Designing a minibinder for a Roseomonas acroporae restriction endonuclease

How does a small helical protein grip a loop rich in proline and glycine, with arginines on either side? Such a loop offers little more than small rings and exposed backbone, while arginine combines a positive charge with a long, partly nonpolar stem. This is the problem posed by a site on a restriction endonuclease from Roseomonas acroporae.

The target sequence is: MDAATFLAVLRKLRRHPGPAGPAPHKPLMLLYALVQLRQHGRHRIGYRDADRVVGSLLARNASAGTRARVADPFLRLETDGIWQVELADRVEVLDGGGNGRPAILARLDPQAGFSDPILALLRHCPALVDEAINQLLDDNFPQDGHSAIITALGTDGAAG

The starting binder, 64 residues long, is: MSEKEIYENYIKSLREKFPNADPKKYEEIEKALKENEEKAAPLMAEFAIELGVDPEDLYWSLNP

Predicted starting complex, target first:
Amino acid sequence: MDAATFLAVLRKLRRHPGPAGPAPHKPLMLLYALVQLRQHGRHRIGYRDADRVVGSLLARNASAGTRARVADPFLRLETDGIWQVELADRVEVLDGGGNGRPAILARLDPQAGFSDPILALLRHCPALVDEAINQLLDDNFPQDGHSAIITALGTDGAAG
Amino acid sequence: MSEKEIYENYIKSLREKFPNADPKKYEEIEKALKENEEKAAPLMAEFAIELGVDPEDLYWSLNP
Repeated sequence: MDAATFLAVLRKLRRHPGPAGPAPHKPLMLLYALVQLRQHGRHRIGYRDADRVVGSLLARNASAGTRARVADPFLRLETDGIWQVELADRVEVLDGGGNGRPAILARLDPQAGFSDPILALLRHCPALVDEAINQLLDDNFPQDGHSAIITALGTDGAAG
Repeated sequence: MSEKEIYENYIKSLREKFPNADPKKYEEIEKALKENEEKAAPLMAEFAIELGVDPEDLYWSLNP
């Protein structure tokens, strides 16, 4: 997958409808992975850290009827073709409807991040990391909130 | 299945479950969806909530 195709995938994410547009859950998860890669060199993020950091941002920006949970974007990003969750048994973490099971994911604390081909692309083209961050921010969030989002996502994972 | 097709199935599912709901809401959502998912999503979410449906649960039941 080349840079242009990667950026196009980020504009065509599968997202449930929300009161302010398609849900921001996947954009925030991807932003978290990109910021952790850029600022800390991390290729993978843990579920518990993502739940805390991304979940906190979702909760602060939640409107009525919007849930601040990360289980589904953490797992479902694989269906967009750019993400990999490191799991021994995928059946255990899904319920009968294909939804992520937060309690089991919190217990197992799996790692996830960009698939190996996408990581190779981002390492070869570091400017693409910044382009992806800016595109995700511009497409999904008001400009006056961009700095606060990036600051929150740049934490060195909480002492856990 | 494309995201537009999933959104179309979402509207169809609401219509099947709530055939007596305001037909103008369905028309408004369908018109917005012809433009794009970004315009349709707020209308779909608001209408689903009015009908007592969780927008997230419905979407993912149709698109595992």

All structures and verdicts here come from computed predictions of the interface, with no affinity measured.

At the start, the binder surrounds target Pro17 with Tyr7 and Tyr10 from helix 1, Ala41, Met44 and Ala45 from helix 3, and Tyr59 from helix 4. The binder's Asp54, Glu56 and Asp57 form salt bridges with the target's Arg67 and Arg69 patch. Each step mutates the best binder so far, called the reference, and is compared with it. Mutations carry forward only when their variant becomes the reference.

Step 1 changes isoleucine 6 to glutamate in helix 1, where the isoleucine just grazes target Arg14. Predicted affinity falls sharply. Glu6 finds no lasting partner, binder Glu3 loses target Arg14 and Arg15, and binder Pro42 leaves target Pro19. The isoleucine may help position its helix, though its own faint contact does not explain so large an effect.

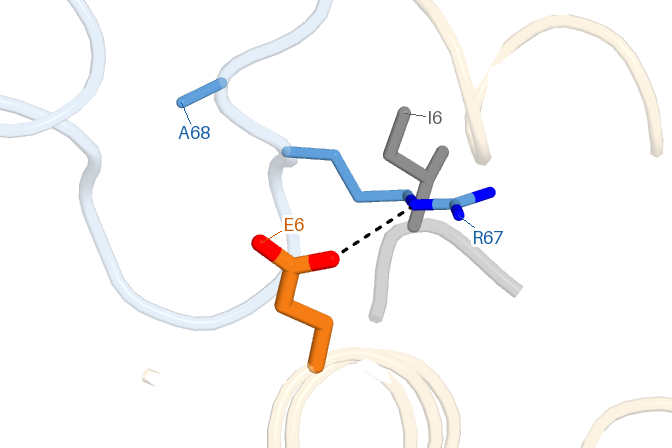
Isoleucine 6 to glutamate with target Arg67 and Ala68, showing the old side chain in gray, the new in orange and target residues in blue. Throughout, dashed lines are the polar contacts of just the one model drawn; the text goes by what most predictions agree on, which may be fewer bonds.

Step 2 takes glutamate 3 to tyrosine. This helix 1 glutamate lies against target Arg14 and hydrogen bonds to the backbone of Arg15. The mutation is expected to hurt badly. Tyr3 rests on target Leu13 instead, and binder Ala45 loses target Pro19. A rigid ring probably cannot follow the arginines as a flexible chain can.

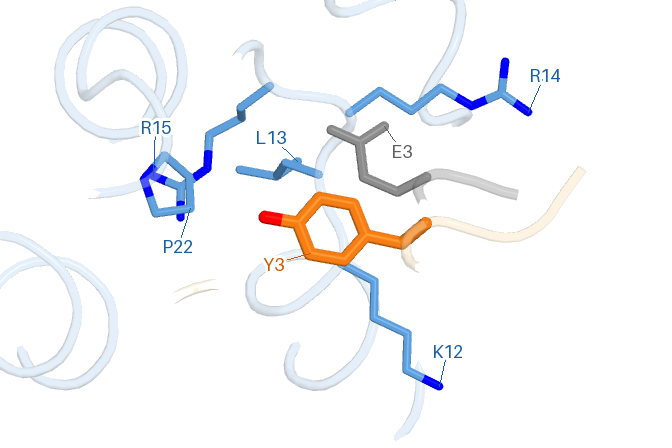
Glutamate 3 to tyrosine, with target Leu13, Arg14 and Arg15.

Step 3 changes alanine 41 to lysine, where helix 3 meets target Pro17, Gly21 and Pro22. The variant is predicted to bind far more weakly, and no reliable complex emerges. A methyl group lets the helix approach the loop closely, and a long charged chain probably obstructs that approach.

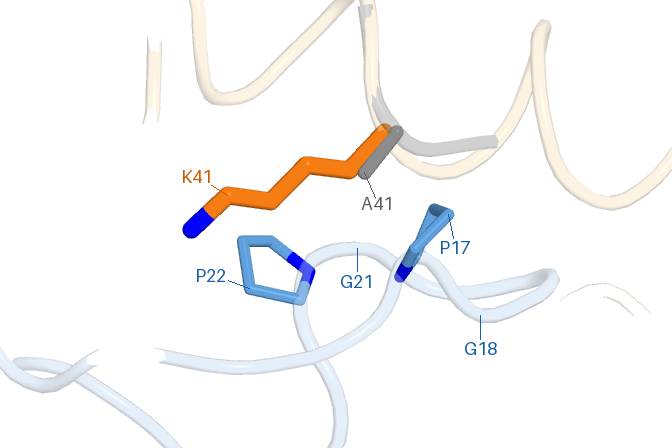
Alanine 41 to lysine, with target Pro17, Gly18, Gly21 and Pro22.

Step 4 combines isoleucine 6 to threonine, tyrosine 10 to phenylalanine and aspartate 54 to glutamate. On the target, the old residues respectively brush Arg14, lean on Pro17 and pair with Arg67. The set is predicted to be strongly deleterious. The binder's placement becomes uncertain, and no single mutation can be blamed.

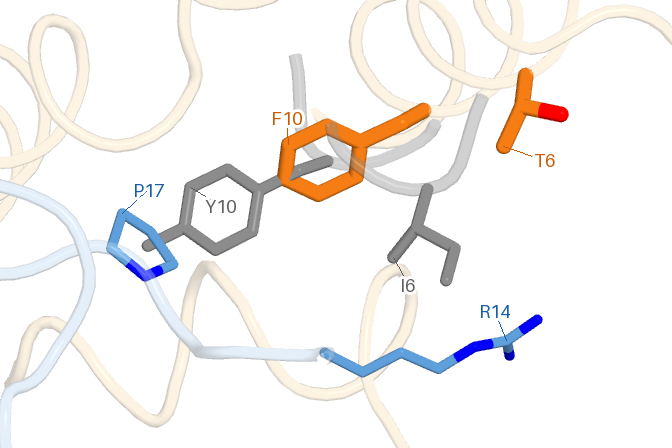
Isoleucine 6 to threonine and tyrosine 10 to phenylalanine, with target Arg14 and Pro17.

Step 5 changes tyrosine 59 to phenylalanine in helix 4. The tyrosine lies along target Arg14, Arg15, His16 and Pro17 and hydrogen bonds to the Arg15 backbone. The mutation is predicted to improve binding, and this variant becomes the reference. Phe59 keeps the same packing without the hydrogen bond. Binder Glu3 trades its packing against target Arg14 for a salt bridge to Arg15, binder Pro42 gains target Ala20, and binder Asn63 loses its bond to target Arg14. The ring appears to be what matters. Burying a hydroxyl means stripping away its water, and this one's hydrogen bond may not repay the cost.

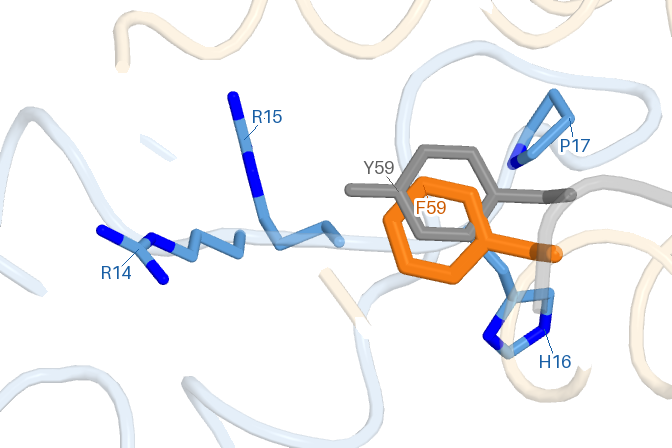
Tyrosine 59 to phenylalanine, with target Arg14 through Pro17.

Step 6 takes isoleucine 6 to proline. In the new reference, the isoleucine sits against target Arg14. Predicted affinity drops steeply, with no dependable bound arrangement. Proline lacks the backbone amide hydrogen that a helix uses, so it plausibly distorts helix 1 as well as removing a contact.

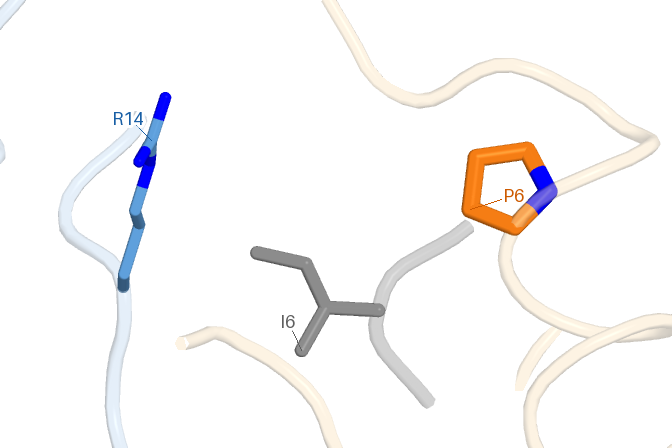
Isoleucine 6 to proline, with target Arg14.

Step 7 changes methionine 1 to tryptophan at the binder's tip, which only skims target Arg14. This is predicted to impair binding severely. The complex cannot be modelled with confidence, and so light an original contact offers no explanation.

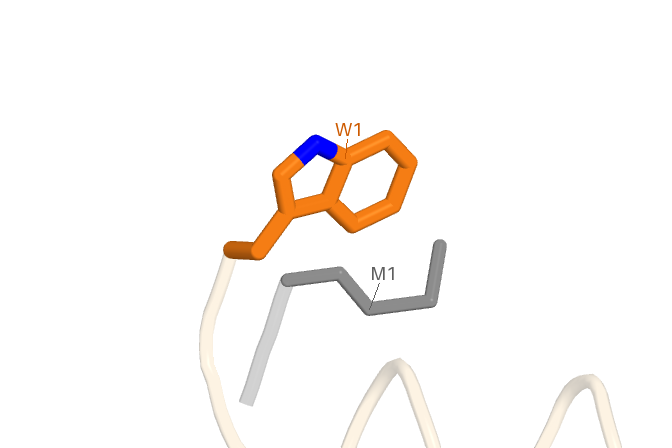
Methionine 1 to tryptophan, with no target residue near enough to draw.

Step 8 tries alanine 41 to lysine again, now alongside binder Phe59, with the alanine still tucked against target Pro17, Gly21 and Pro22. The mutation is expected to hurt greatly here too, and it yields no credible complex. The change in helix 4 apparently does nothing to accommodate lysine.

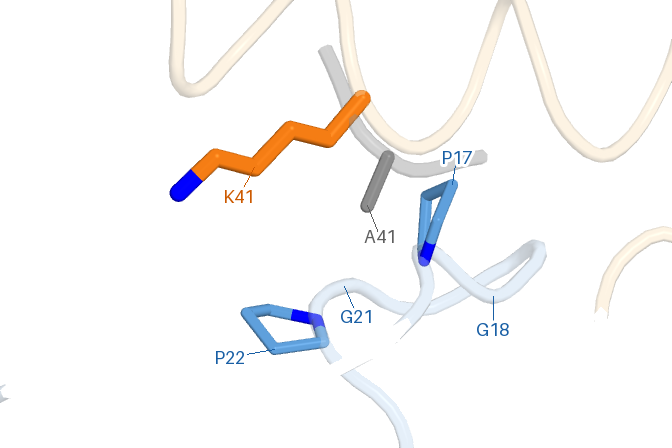
Alanine 41 to lysine, beside target Pro17, Gly18, Gly21 and Pro22.

Step 9 joins tyrosine 7 to lysine, glutamate 56 to isoleucine and asparagine 63 to glutamate in one variant. Tyr7 bonds to the target's Arg15 backbone and touches Pro17 and Pro22. Glu56 meets target His16 and pairs with Arg69, while Asn63 bonds to target Arg76. Predicted affinity falls a long way, and the binder has no clear position. Several polar contacts are put at risk together, so their separate worth is unknown.

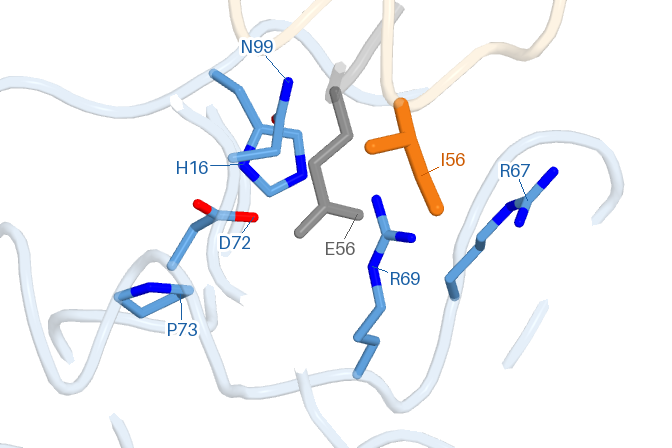
Glutamate 56 to isoleucine, with target His16, Arg69 and Asp72.

Step 10 changes methionine 1 to glutamate, alanine 45 to threonine and isoleucine 49 to leucine. Ala45 rests on target Gly18, while Met1 and Ile49 make glancing contact with target Arg14 and Gly65, respectively. The variant is predicted to bind much more weakly. It docks differently, with Thr45 just reaching target Gly97 and the other two new residues making no stable contact. A branched threonine may crowd the loop, but it is not tested alone.

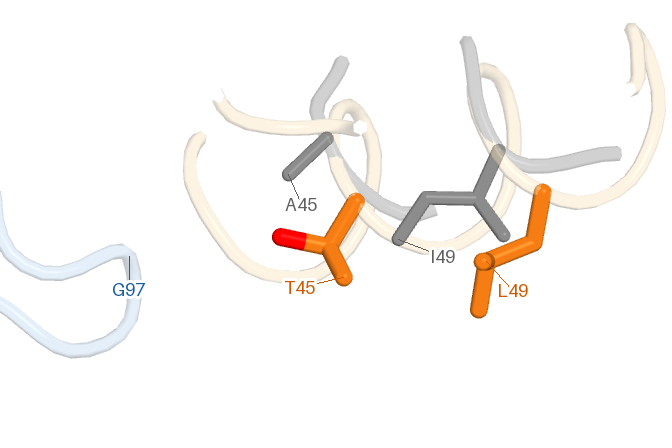
Alanine 45 to threonine and isoleucine 49 to leucine, with target Gly97.

Step 11 combines glutamate 37 to alanine, alanine 45 to glycine and phenylalanine 59 to histidine. On the target, these positions respectively graze Pro22, touch Gly18 and cover Arg14 through Pro17. The combination is predicted to be highly deleterious, leaving no trustworthy structure. Glycine could loosen helix 3, and histidine could be too polar for its place.

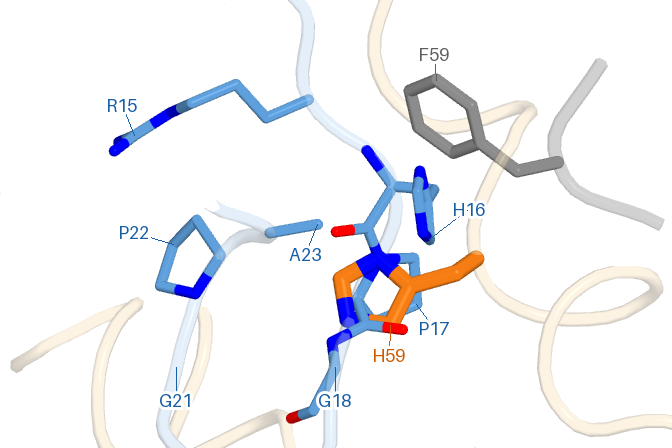
Phenylalanine 59 to histidine, with target Arg15, His16, Pro17 and Gly18.

Step 12 makes the mutation of phenylalanine 59 to histidine alone, replacing the ring that covers target Arg14 through Pro17. Predicted affinity again falls sharply, with no convincing placement. This mutation is thus enough to cause a loss like that of step 11. Of the three rings tried here, the least polar fares best, which suggests a need for nonpolar packing.

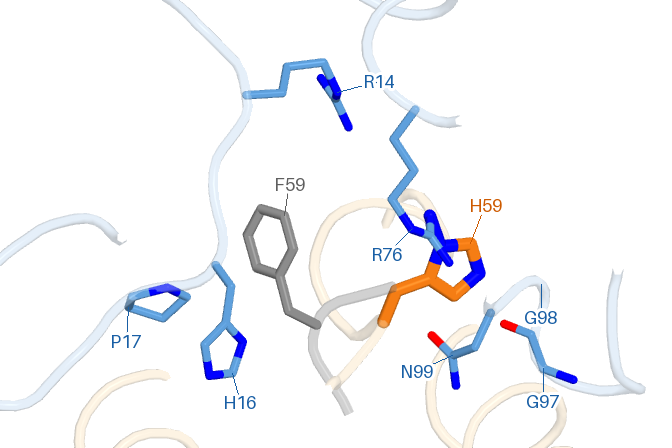
Phenylalanine 59 to histidine, with target Arg14, His16, Pro17 and Arg76.

Step 13 changes glutamate 3 to lysine, tyrosine 7 to phenylalanine and tryptophan 60 to threonine. Glu3 and Tyr7 both bond to the backbone of target Arg15, and Glu3 also pairs with its charge. Trp60 spans target Lys26, Asp72 and Arg76. Together the mutations are predicted to impair binding greatly, and the docking is unresolved. Charge repulsion, a missing hydroxyl and the loss of a broad ring are all possible causes.

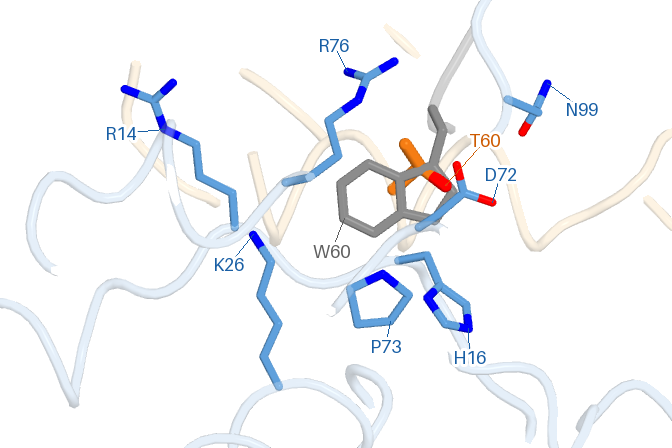
Tryptophan 60 to threonine, with target Lys26, Asp72 and Arg76.

Step 14 takes tyrosine 10 to arginine, proline 42 to lysine and phenylalanine 59 to tyrosine. The old residues lie against target Pro17, Pro19 through Gly21, and Arg14 through Pro17, respectively. The set is expected to hurt severely, and no reliable complex is found. Restoring Tyr59 undoes step 5, but the starting design accommodates that residue, so the new positive charges near an arginine-rich site probably contribute.

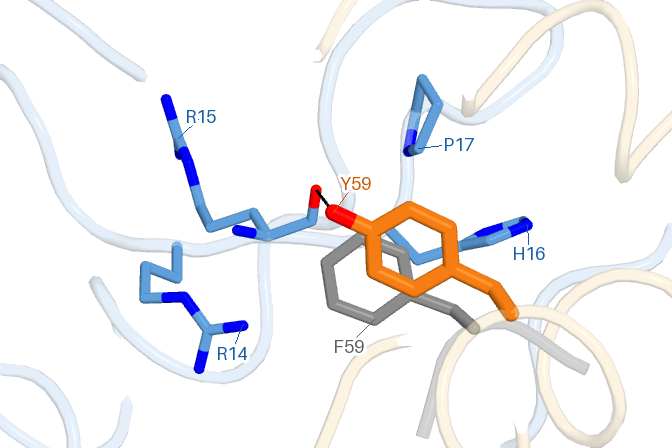
Phenylalanine 59 to tyrosine, with target Arg14 through Pro17.

Step 15 combines glutamate 3 to alanine, tyrosine 7 to phenylalanine and methionine 44 to arginine. Glu3 and Tyr7 hold target Arg15, while Tyr7 and Met44 both touch target Pro17. This variant is predicted to bind far more weakly, with its position left in doubt. It removes side chains that bond to the target backbone and puts a charge beside the proline, and either could be costly.

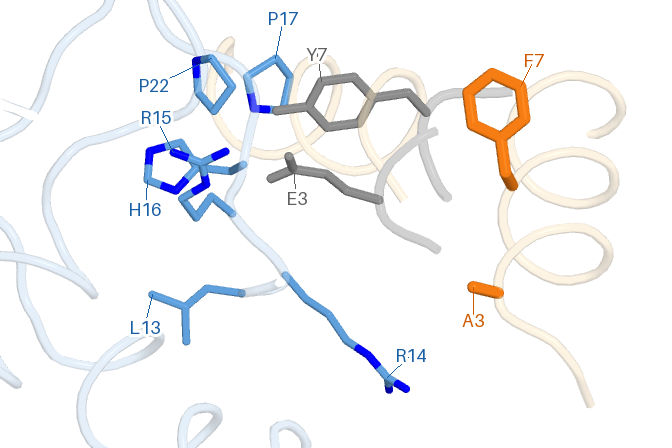
Tyrosine 7 to phenylalanine and glutamate 3 to alanine, with target Arg14, Arg15 and Pro17.

Step 16 changes glutamate 3 to methionine, tyrosine 10 to phenylalanine and proline 64 to leucine. Glu3 has its hydrogen bond and salt bridge to target Arg15, Tyr10 touches target Pro17, and the backbone of the terminal Pro64 bonds to target Thr79. Predicted affinity rises, and all three mutations enter the reference. Met3 lies along target Arg14 and Arg15, Phe10 keeps target Pro17, and the Leu64 backbone bonds to target Arg76. Flexible methionine may suit the arginine stems, and phenylalanine may give the proline a less polar neighbor, but the credit cannot be divided. Since Phe10 is acceptable here, it may not be the cause of the loss in step 4.

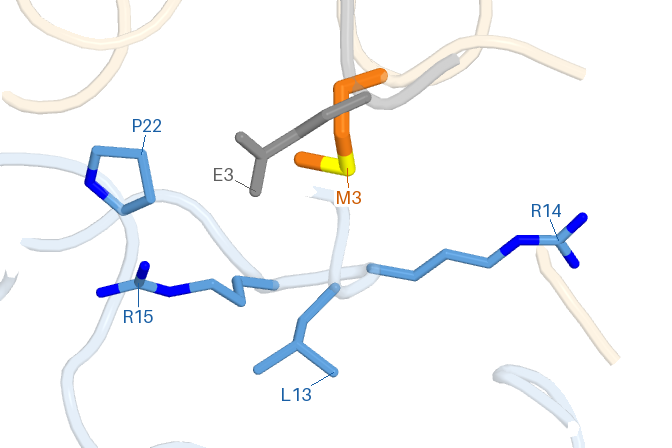
Glutamate 3 to methionine, with target Leu13, Arg14 and Arg15.

Step 17 takes proline 42 to leucine, glutamate 56 to asparagine and asparagine 63 to serine. Pro42 covers target Pro19, Ala20 and Gly21. Glu56 touches target His16 and pairs with Arg69, close to the like charge of Asp72, and Asn63 brushes target Arg76. The set is predicted to be strongly deleterious. Leu42 retains only target Pro19. Asn56 keeps target His16 and bonds to Asp72 but has no salt bridge. Ser63 still brushes target Arg76, and binder Ala45 gains target Pro17. The lost charge pair or the poorer fit to the loop probably outweighs these gains.

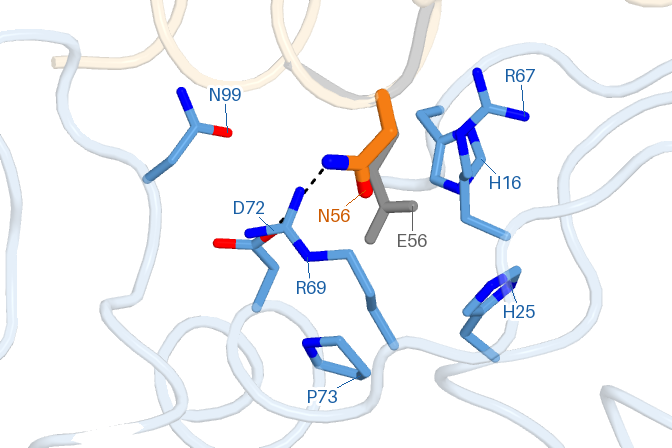
Glutamate 56 to asparagine, with target His16, Arg69 and Asp72.

Step 18 changes alanine 41 to methionine, at the contact with target Pro17, Gly21 and Pro22. The mutation is expected to hurt, though by less than lysine does in the earlier backgrounds. Met41 keeps the same partners. Binder Ala45 gains target Pro17 and Pro19, and binder Asp57 pairs with target Arg67, but binder Met3 and Pro42 lose target Arg15 and Ala20, respectively. Even uncharged bulk seems to force the interface to readjust.

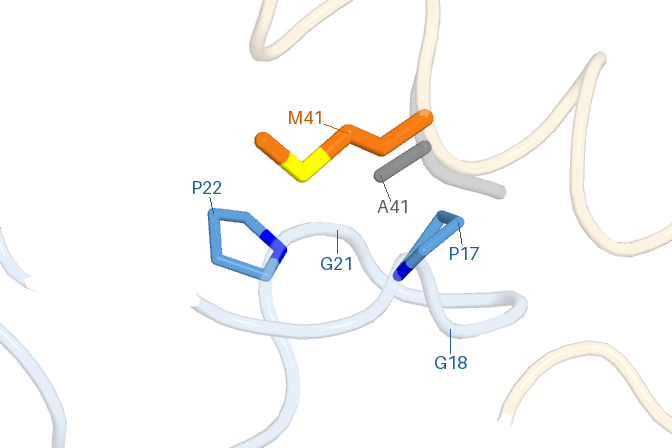
Alanine 41 to methionine, with target Pro17, Gly18, Gly21 and Pro22.

Step 19 combines glutamate 38 to valine, glutamate 56 to serine and leucine 64 to aspartate. Glu38 rests on target Pro22, Glu56 engages target His16 and Arg69, and the Leu64 backbone bonds to target Arg76. Predicted affinity falls steeply. The binder shifts, bringing Val38 against target Arg38, Asp130 and Ile133, with a backbone bond to target Asn134. Ser56 and Asp64 have no steady partners, binder Met3 leaves target Arg14 and Arg15, and binder Pro42 loses target Ala20. Removal of Glu56 is a suspect shared with steps 9 and 17, though it is never isolated.

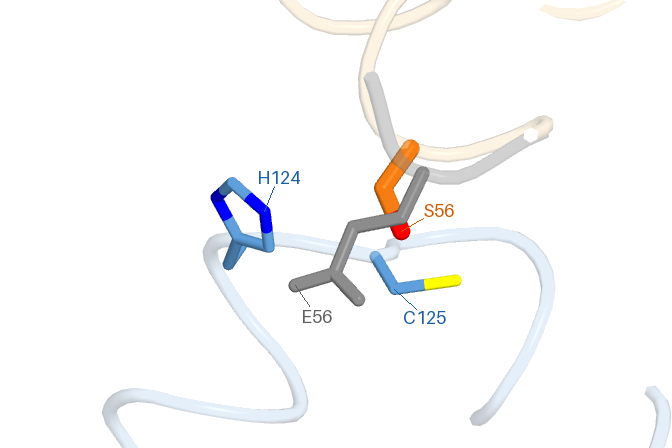
Glutamate 56 to serine, with target His124 and Cys125.

The best design overall is that of step 16, which carries Met3, Phe10, Phe59 and Leu64. It is predicted to bind far more tightly than the start, and its interface is modelled with confidence.

Its sequence is: MSMKEIYENFIKSLREKFPNADPKKYEEIEKALKENEEKAAPLMAEFAIELGVDPEDLFWSLNL

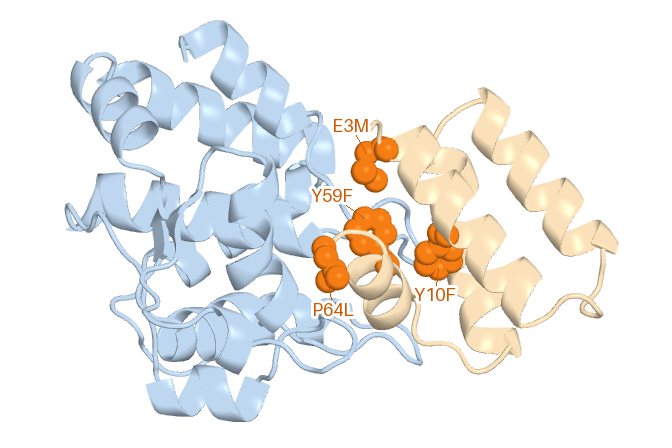
The whole final complex, with the target in pale blue, the binder in pale orange and side chains that differ from the start as orange spheres.

For this target, the predictions favor a largely nonpolar cradle around its Arg14 to Pro22 loop. Binder Tyr7, Phe10, Met44 and Phe59 enclose target Pro17, with Tyr7 adding a hydrogen bond to the target backbone. The clearest preferences, supported by single mutations, are for phenylalanine at binder position 59, a small alanine at 41 and isoleucine at 6. A flexible chain at binder position 3 appears to suit the arginine stems, and compact Pro42 and Ala45 appear to keep helix 3 close to the loop.

Beside that cradle, the favored design sets binder Asp54, Glu56 and Asp57 against target Arg69 and lays binder Trp60 across target Lys26, Asp72 and Arg76, although support here comes only from modelled contacts and combined mutations. On the binder, the predictions argue against bulk or positive charge at 41, a polar ring at 59, glutamate or proline at 6, large aromatic residues at 1 and 3 and, more tentatively, new positive charges facing the loop or the loss of the acid at 56.